# A helical minibinder against a DUF4166 domain-containing protein

Our starting design is a 65-residue minibinder that lays two helices against a largely hydrophobic surface of its target, a DUF4166 domain-containing protein from Pseudomonadota.

Here is the target sequence: MTETAVSTWFGPDFAQLHPLLQDLHRHGGRLHGPVQIRMGRGIGGWIGRRLARKLGVPVDDHRTHTLEVTIHHADGQLHWDRRFDEAHRFPSTFRPSGQWPAGYWIEDTSVVALLLQVDVIDGGWYWRCIGAQRGSLRLPAWLLPRSNAYKRIEQGRYRFSVSFALPVLGVLLAYEGLLDADTTSAHQS

And here is the starting binder: MTNFERAQLFWKHYKRPQLNKAQQMKENGTDPADVAAAEQFIAEQDAFMQEFIKQFEEEEQAAAQ

A model of the two together, with the target as the first chain:
């Protein structure tokens, strides 16, 4: 049985994820398809555009974009390499801490490292930000925009959604898509 | 209300609750180093937003000529 940082971190409860999510997080793979982007209005949009640029997300919300994600597992980490509209790659790396459900994942950004727990609902993976770190110092989640991010399988396809919001201003940036998955196990079986 | 005035108002009302929460961390016995980190993060956001607000003011004054 192939083990990854993800399958090890979940332990037996890895089996609660939809089989396609299990396959992607055990063997890696590729996601590709259309993405819809929505920027906030006014000041929210100004902040949202800056956030989008830091995240490698296109700021043009007047057209549909394409997204490719390459998922691979190395060095005890989950690697999530995103590429919009055949532009350059934008890598994300997640390091595990503890074990599900009380454990979390650590995603380094240019400013802080985000601390992210996972809820499993009907086989889907729902991220929950519980705070951040700056070096060894702990920052509470209320210093950050509220995030809502999840991935789940809908009739064999990969649904994802990400949004960020601030009080009063509402949504700063949201993007979502329904992607096709090419799994490594399909090539092996 | 101009975009400059809206930005000032938003930031004032957003920053105040964060400062209150940082004070609550201190009163609740949170590690002083973590309280200082939160206060520093708020101060950095404030400096960034003040620069943004100034840019709105300059653009709106230039557009009014």
């Amino acid at each position: 049985m192939t083990e990854t940082a993800v399958s090890t971190w979940f332990g037996p409860d890895f089996a609660q994820l939809h089989p396609l999510l299990q396959d992607l997080h055990r063997h890696g793979g590729r996601l590709h398809g259309p993405v819809q982007i929505r920027m906030g209005r006014g000041i929210g949009g100004w902040i949202g555009r800056r956030l989008a640029r830091k995240l490698g997300v296109p700021v043009d919300d007047h057209r549909t974009h394409t997204l490719e994600v390459t998922i691979h597992h190395a060095d005890g980490q989950l690697h999530w390499d995103r590429r919009f509209d055949e532009a350059h790659r934008f890598p994300s790396t997640f390091r595990p801490s503890g074990q599900w459900p009380a454990g979390y994942w650590i995603e380094d950004t240019s400013v802080v490292a985000l601390l992210l727990q996972v809820d499993v609902i009907d086989g889907g993976w729902y991220w929950r930000c519980i705070g951040a770190q700056r070096g060894s110092l702990r920052l509470p989640a209320w210093l950050l925009p509220r995030s809502n991010a999840y991935k789940r399988i809908e009739q064999g396809r990969y649904r994802f959604s990400v949004s960020f919001a601030l009080p009063v201003l509402g949504v700063l940036l949201a993007y979502e898509g329904l992607l096709d998955a090419d799994t490594t196990s399909a090539h092996q079986s | 209300m101009t975009n400059f005035e809206r930005a000032q108002l938003f930031w004032k009302h957003y920053k105040r609750p964060q400062l209150n929460k940082a004070q609550q961390m201190k009163e609740n016995g949170t590690d002083p180093a973590d309280v200082a980190a939160a206060e520093q993060f708020i101060a950095e956001q404030d400096a960034f937003m003040q620069e943004f607000i100034k840019q709105f003011e300059e653009e709106e004054q230039a557009a009014a000529q």

On the binder's first helix, Phe10 and Tyr14 cover a patch around the target's Leu166, while Gln18, Lys21 and Met25 gather around the target's Trp142. Along the second helix, Asp34 and Ala37 meet a target strand at Arg138 and Leu137, Phe41 and Ile42 rest on target leucines, and Glu44 forms a salt bridge with the target's Arg134. Farther along, the binder's Phe48 and Phe52 reach a target helix bearing Arg50 and Trp46.

Each variant makes one replacement in the binder and is compared with the parent, meaning the best design so far. All the structures and effects on binding that we discuss are computed, and none is measured.

## The first helix and the target's strands

We begin with F10K, which is a poorer predicted binder than the starting design. Phe10 lies against the target's Leu166 and Leu169, whereas lysine keeps Leu169 but trades Leu166 for Val168. Contacts shift elsewhere too, with the binder's Met25 leaving the target's Pro140, for example. A slender, charged side chain probably covers this nonpolar patch less well than a ring.

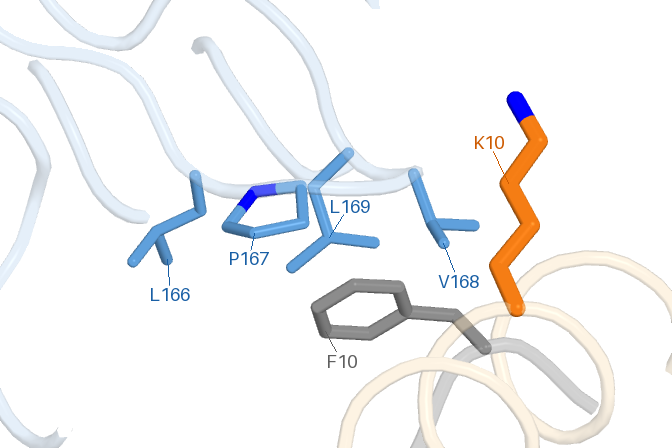
F10K beside target Leu166, Pro167, Val168 and Leu169, with the old side chain in gray, the new one in orange and the target's residues in blue. In every panel, a dashed line is a polar contact in that particular model; the description keeps to bonds found in a majority of the models.

On the second helix, A37M also gives a poorer predicted binder. Alanine touches only the target's Leu137, and methionine extends to Arg134 and Leu139 as well. Nearby, however, the binder's Met25 and Asp34 lose their packing against the target's Pro140 and Arg138. The longer side chain may make its new contacts at its neighbours' expense.

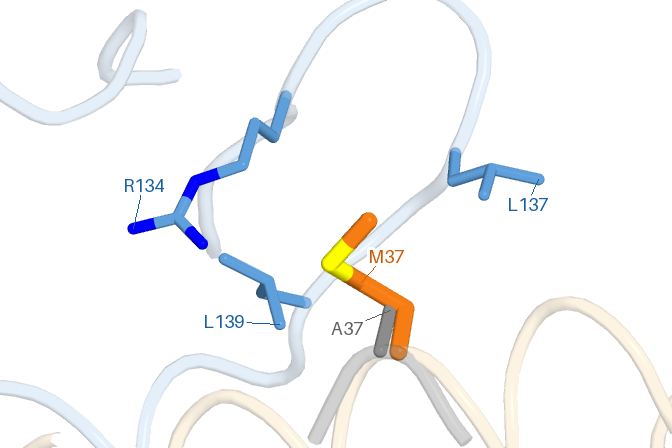
A37M with the target's Arg134, Leu137 and Leu139.

Next is L9K, a better predicted binder, which becomes the parent. Neither leucine nor lysine makes a lasting contact with the target from this spot on the first helix, so the contacts do not explain the gain. One possibility is that the position faces solvent, where a charge is more at home.

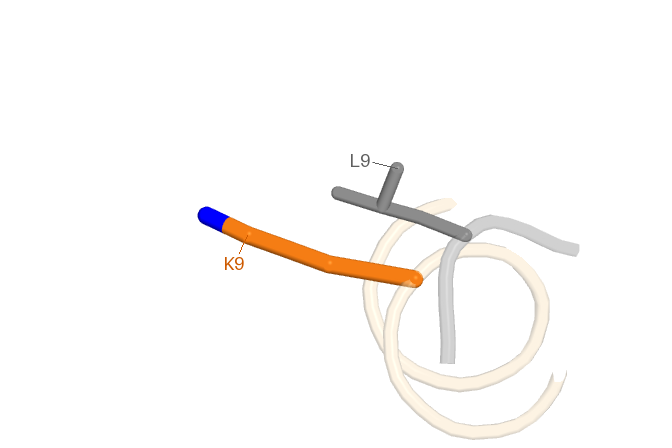
L9K, with no target residue near enough to be drawn.

With Lys9 carried forward, A7R yields a poorer predicted binder. Alanine just grazes the target's Ile43, and arginine finds no steady partner. The second helix picks up contacts with the target's Arg134 and Trp46, but the binder's Phe10 loses the target's Leu169. Perhaps a bulky, charged residue here alters how the first helix settles.

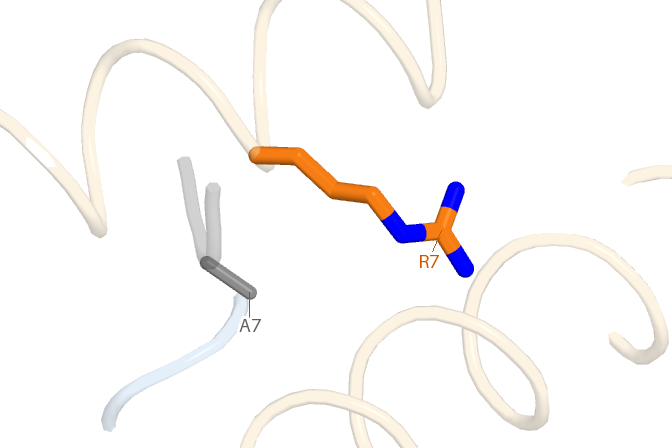
A7R, with the old binder laid onto the new pose and no target residue close enough to show.

F10Q makes a much poorer predicted binder. Glutamine keeps the ring's contact with the target's Leu169 and adds Val168, but the wider interface rearranges. The far end of the second helix gains contacts, while the binder's Asp34 loses its hydrogen bond to the target backbone and Phe41 and Phe48 each give up some packing. Taken with the lysine result, this suggests that position 10 needs a hydrophobic side chain.

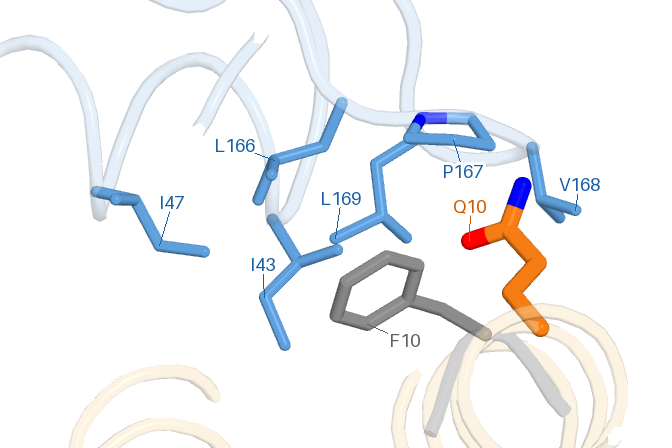
F10Q among the target's Ile43, Ile47 and Leu166 through Leu169.

## Around the target's Arg134 and its tryptophans

With Q40G we get a poorer predicted binder. Gln40 only brushes the target's Arg134, and glycine has no steady contact. So little is lost at the interface that the cause may lie within the binder, since glycine's flexible backbone tends to destabilize a helix.

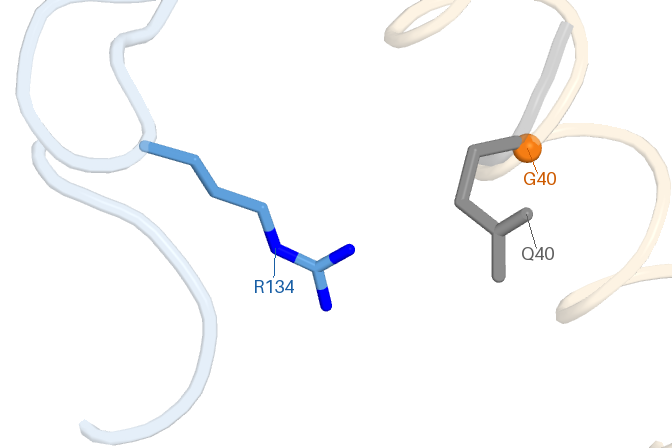
Q40G near the target's Arg134.

F52K is about as good a predicted binder as the parent, and is not carried forward. Phenylalanine lies on the target's Trp46 and Ile47, and lysine lies on Ile43 and Trp46, with a mix of gains and losses elsewhere. Lysine's hydrocarbon stem can plausibly stand in against the tryptophan, so an aromatic ring seems dispensable here.

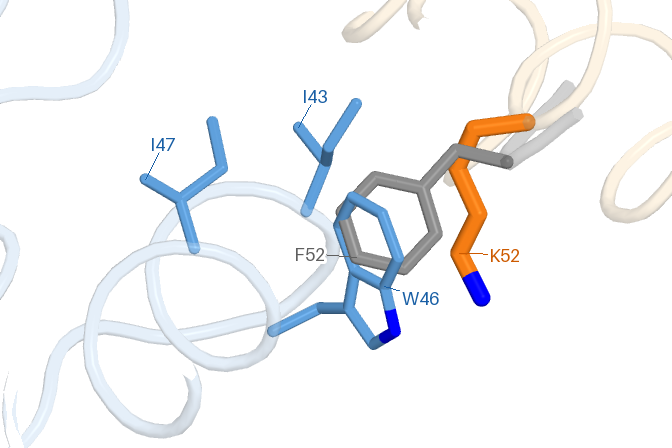
F52K alongside the target's Ile43, Trp46 and Ile47.

Back on the first helix, Q18K is a far poorer predicted binder. Like glutamine, lysine rests against the target's Trp142, and it even adds a hydrogen bond to the backbone of the target's Leu143. These contacts do not account for the drop. We might suspect the cost of partly burying a charge, which a hydrogen bond need not repay.

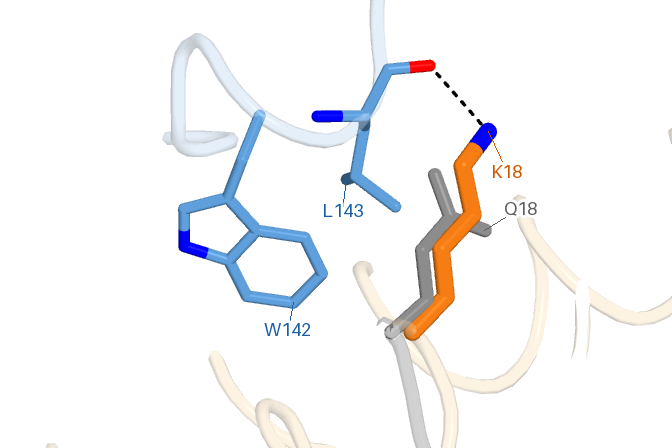
Q18K next to the target's Trp142 and Leu143.

F56Y adds just a hydroxyl group and gives a poorer predicted binder. Both rings sit against the target's Ile43 and Trp46, so the contacts offer no explanation. The polar hydroxyl may simply be ill suited to these nonpolar neighbours.

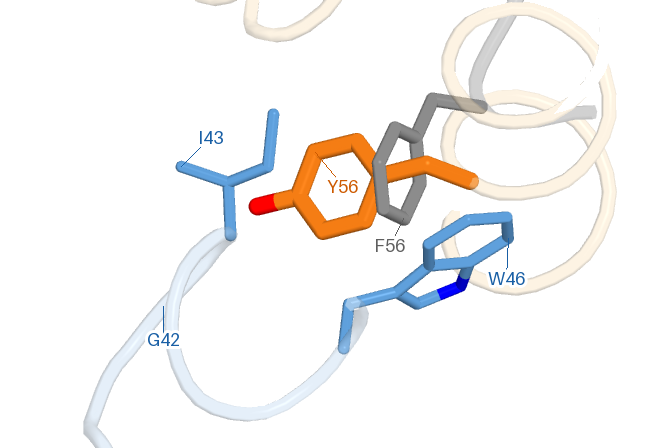
F56Y with the target's Gly42, Ile43 and Trp46, the old binder overlaid on the new pose.

Then comes A37L, a much poorer predicted binder. Like methionine, leucine reaches past the target's Leu137 to Arg134 and Leu139. Both larger residues touch more of the target than alanine and both fare worse, which suggests limited room. Branched leucine may have more trouble adapting to it than flexible methionine.

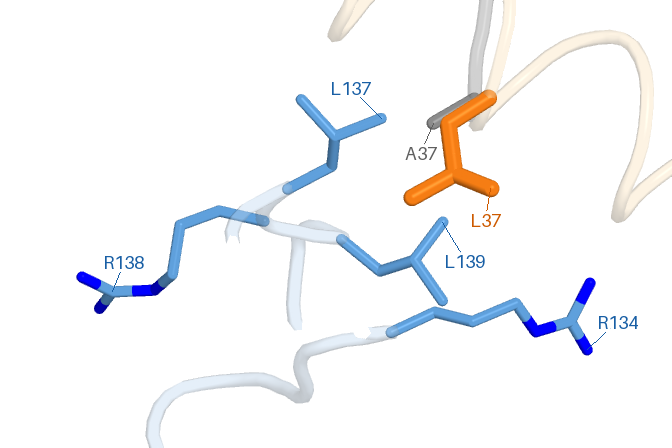
A37L facing the target's Arg134, Leu137, Arg138 and Leu139.

Q18H, too, produces a far poorer predicted binder. Where the parent holds Gln18 against the target's Trp142, this variant cannot be placed on the target with confidence, so we have no new contacts to read. Since neither lysine nor histidine substitutes well, the site seems to prefer glutamine's combination of neutrality and flexibility.

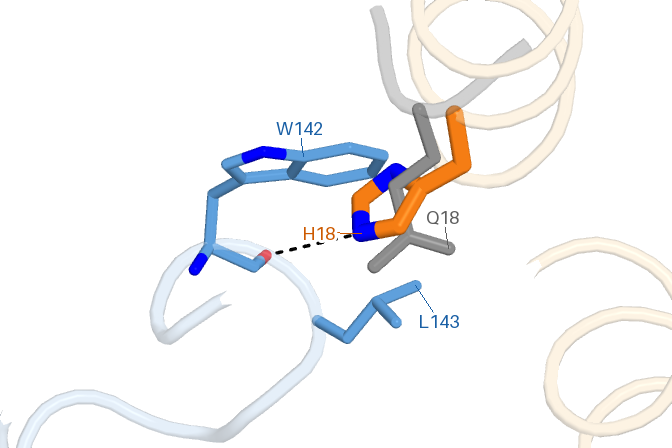
Q18H with the target's Trp142 and Leu143.

Q40D leaves predicted binding essentially unchanged, and the parent stays. Glutamine's glancing contact with the target's Arg134 disappears, and aspartate forms no steady salt bridge in its place. That contact thus looks expendable, which supports the idea that glycine's penalty comes from the backbone.

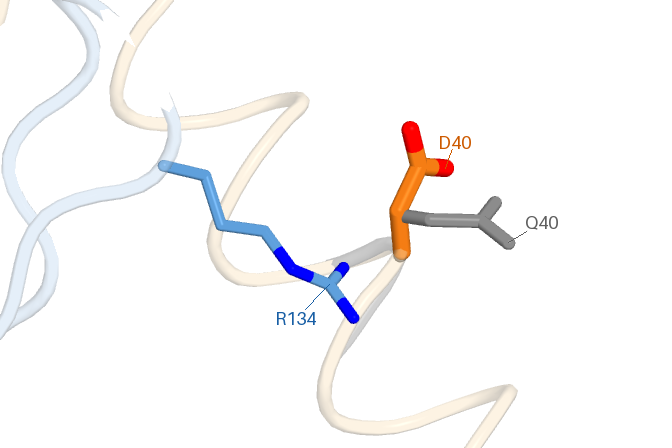
Q40D and the target's Arg134.

The K21Y variant is a much poorer predicted binder. In the parent, Lys21 lies along the target's Trp142, but with tyrosine no reliable binding arrangement emerges. A flexible lysine can drape over a tryptophan ring in a way that a rigid tyrosine may not manage here, though we cannot check that against a trustworthy structure.

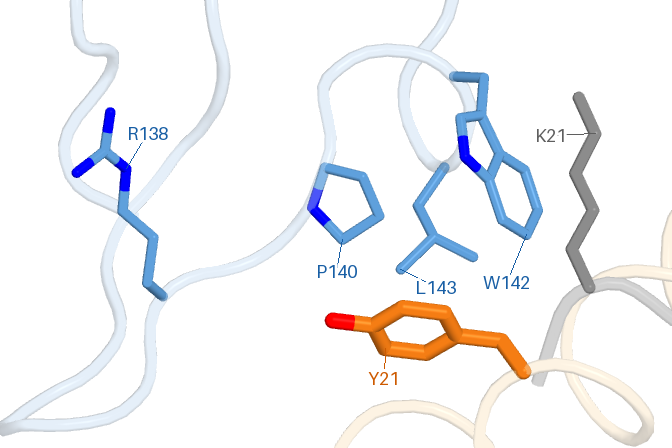
K21Y amid the target's Arg138, Pro140, Trp142 and Leu143.

## Along the second helix

E44Y gives us a far poorer predicted binder. Glu44 makes the salt bridge with the target's Arg134, and the tyrosine variant's position on the target is uncertain. A neutral ring cannot supply that charge pairing, which is a likely cause, although its bulk could also contribute.

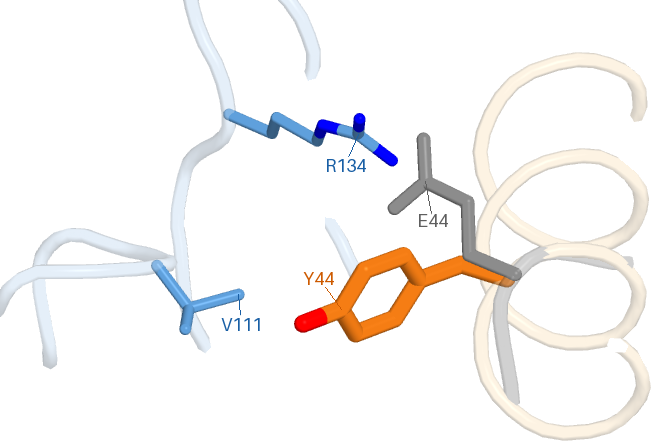
E44Y beside the target's Val111 and Arg134.

A37G is likewise a much poorer predicted binder. It removes the methyl group that touches the target's Leu137, and the modelled complex is too uncertain to interpret. With methionine and leucine in mind, we can infer that alanine strikes a balance, filling a small space while supporting the helix.

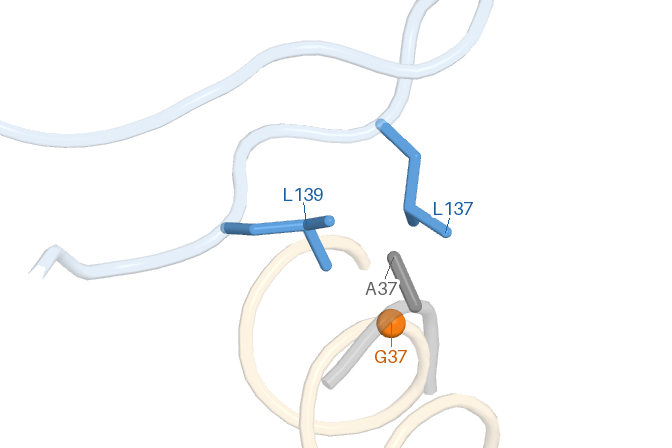
A37G opposite the target's Leu137 and Leu139.

From F41Y we get a far poorer predicted binder. Phe41 nestles among the target's Val112, Leu139, Leu143 and Leu144, and tyrosine retains only Leu139 and Leu143. These side chains offer a hydroxyl no hydrogen-bonding partner, so the ring probably cannot seat itself as well.

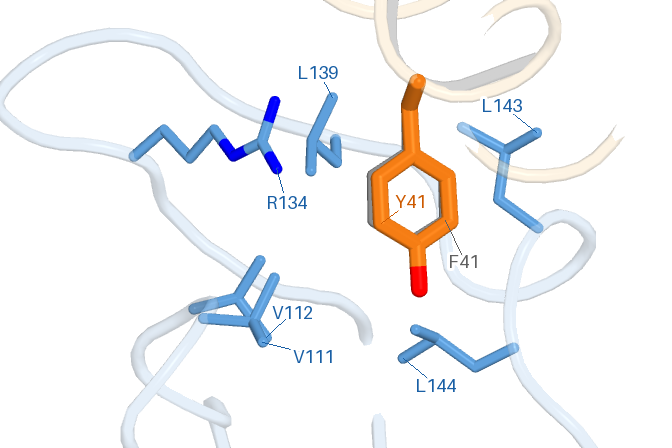
F41Y among the target's Val111, Val112, Arg134, Leu139, Leu143 and Leu144.

D34E is a better predicted binder and becomes the parent, with Lys9 retained. Aspartate hydrogen-bonds to the backbone of the target's Arg138. Glutamate preserves that bond and also lies against the target's Leu137 and Arg138. Its extra methylene appears to provide reach and packing surface with no change in charge.

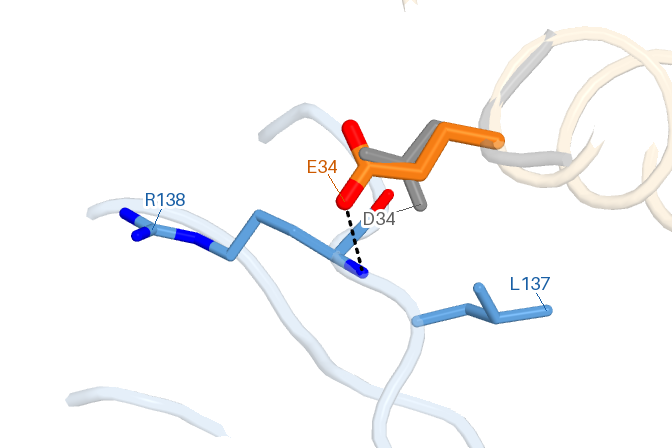
D34E at the target's Leu137 and Arg138.

On that parent, F52M makes a much better predicted binder, and it is kept. Phe52 here touches the target's Trp46, Ile47 and Arg50, while methionine keeps only Trp46 and Ile47. The gains appear next door, where the binder's Phe48 now meets the target's Trp46 and Ile47, and the binder's Glu51 also reaches that tryptophan. A slimmer side chain may let these neighbours settle closer. Lysine is flexible too, but made no difference on an earlier parent, so methionine's nonpolar character probably matters as well.

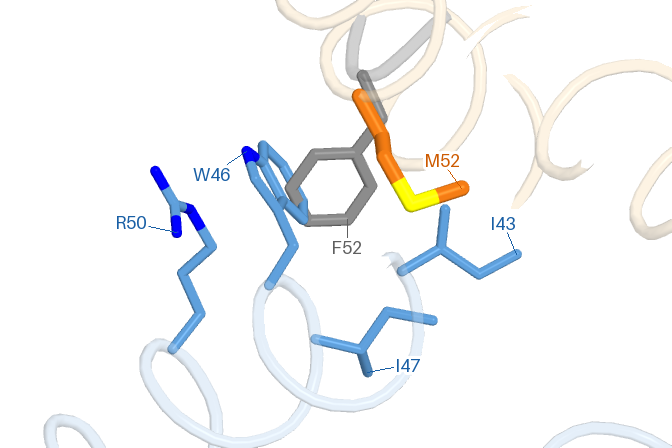
F52M with the target's Ile43, Trp46, Ile47 and Arg50.

## The interface as a whole

The best design overall carries L9K, D34E and F52M. It is a much better predicted binder than the starting design, and its interface is modelled with confidence.

Here is its sequence: MTNFERAQKFWKHYKRPQLNKAQQMKENGTDPAEVAAAEQFIAEQDAFMQEMIKQFEEEEQAAAQ

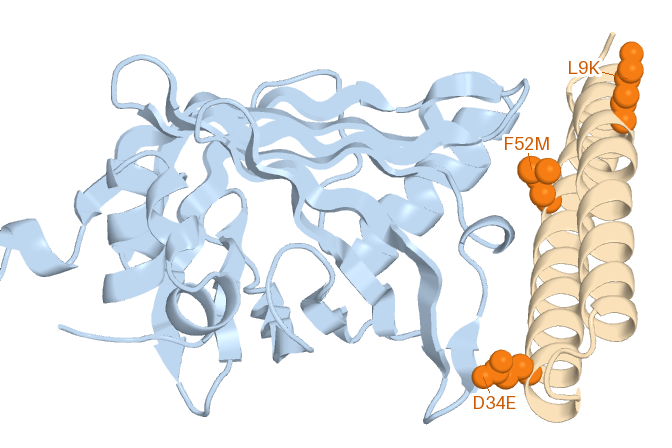
The final complex, with the target in pale blue, the binder in pale orange and the side chains that differ from the start as orange spheres.

So what does this target want from a binder? The predictions favor nonpolar cover for its nonpolar patches: Phe10 on the target's Leu166 and Leu169, Phe41 among its Val112, Leu143 and Leu144, and Phe56 on its Ile43 and Trp46. At binder position 52, beside the target's Trp46 and Ile47, they prefer flexible, hydrophobic methionine to phenylalanine or lysine.

Around these anchors, they favor particular polar residues on the binder. Gln18 and Lys21 lie against the target's Trp142, Glu44 pairs with its Arg134, and Glu34 reaches the backbone of its Arg138. Binder position 37 does best with alanine, position 40 accepts glutamine or aspartate, and position 9, away from the contacts, does better with lysine than with leucine.

The predictions argue against polar groups at binder positions 10, 41 and 56, where for the latter two even a hydroxyl is costly. They also disfavor arginine at 7, lysine or histidine at 18, tyrosine at 21 or 44, glycine at 37 or 40, and added bulk at 37, even when the larger side chain touches more of the target.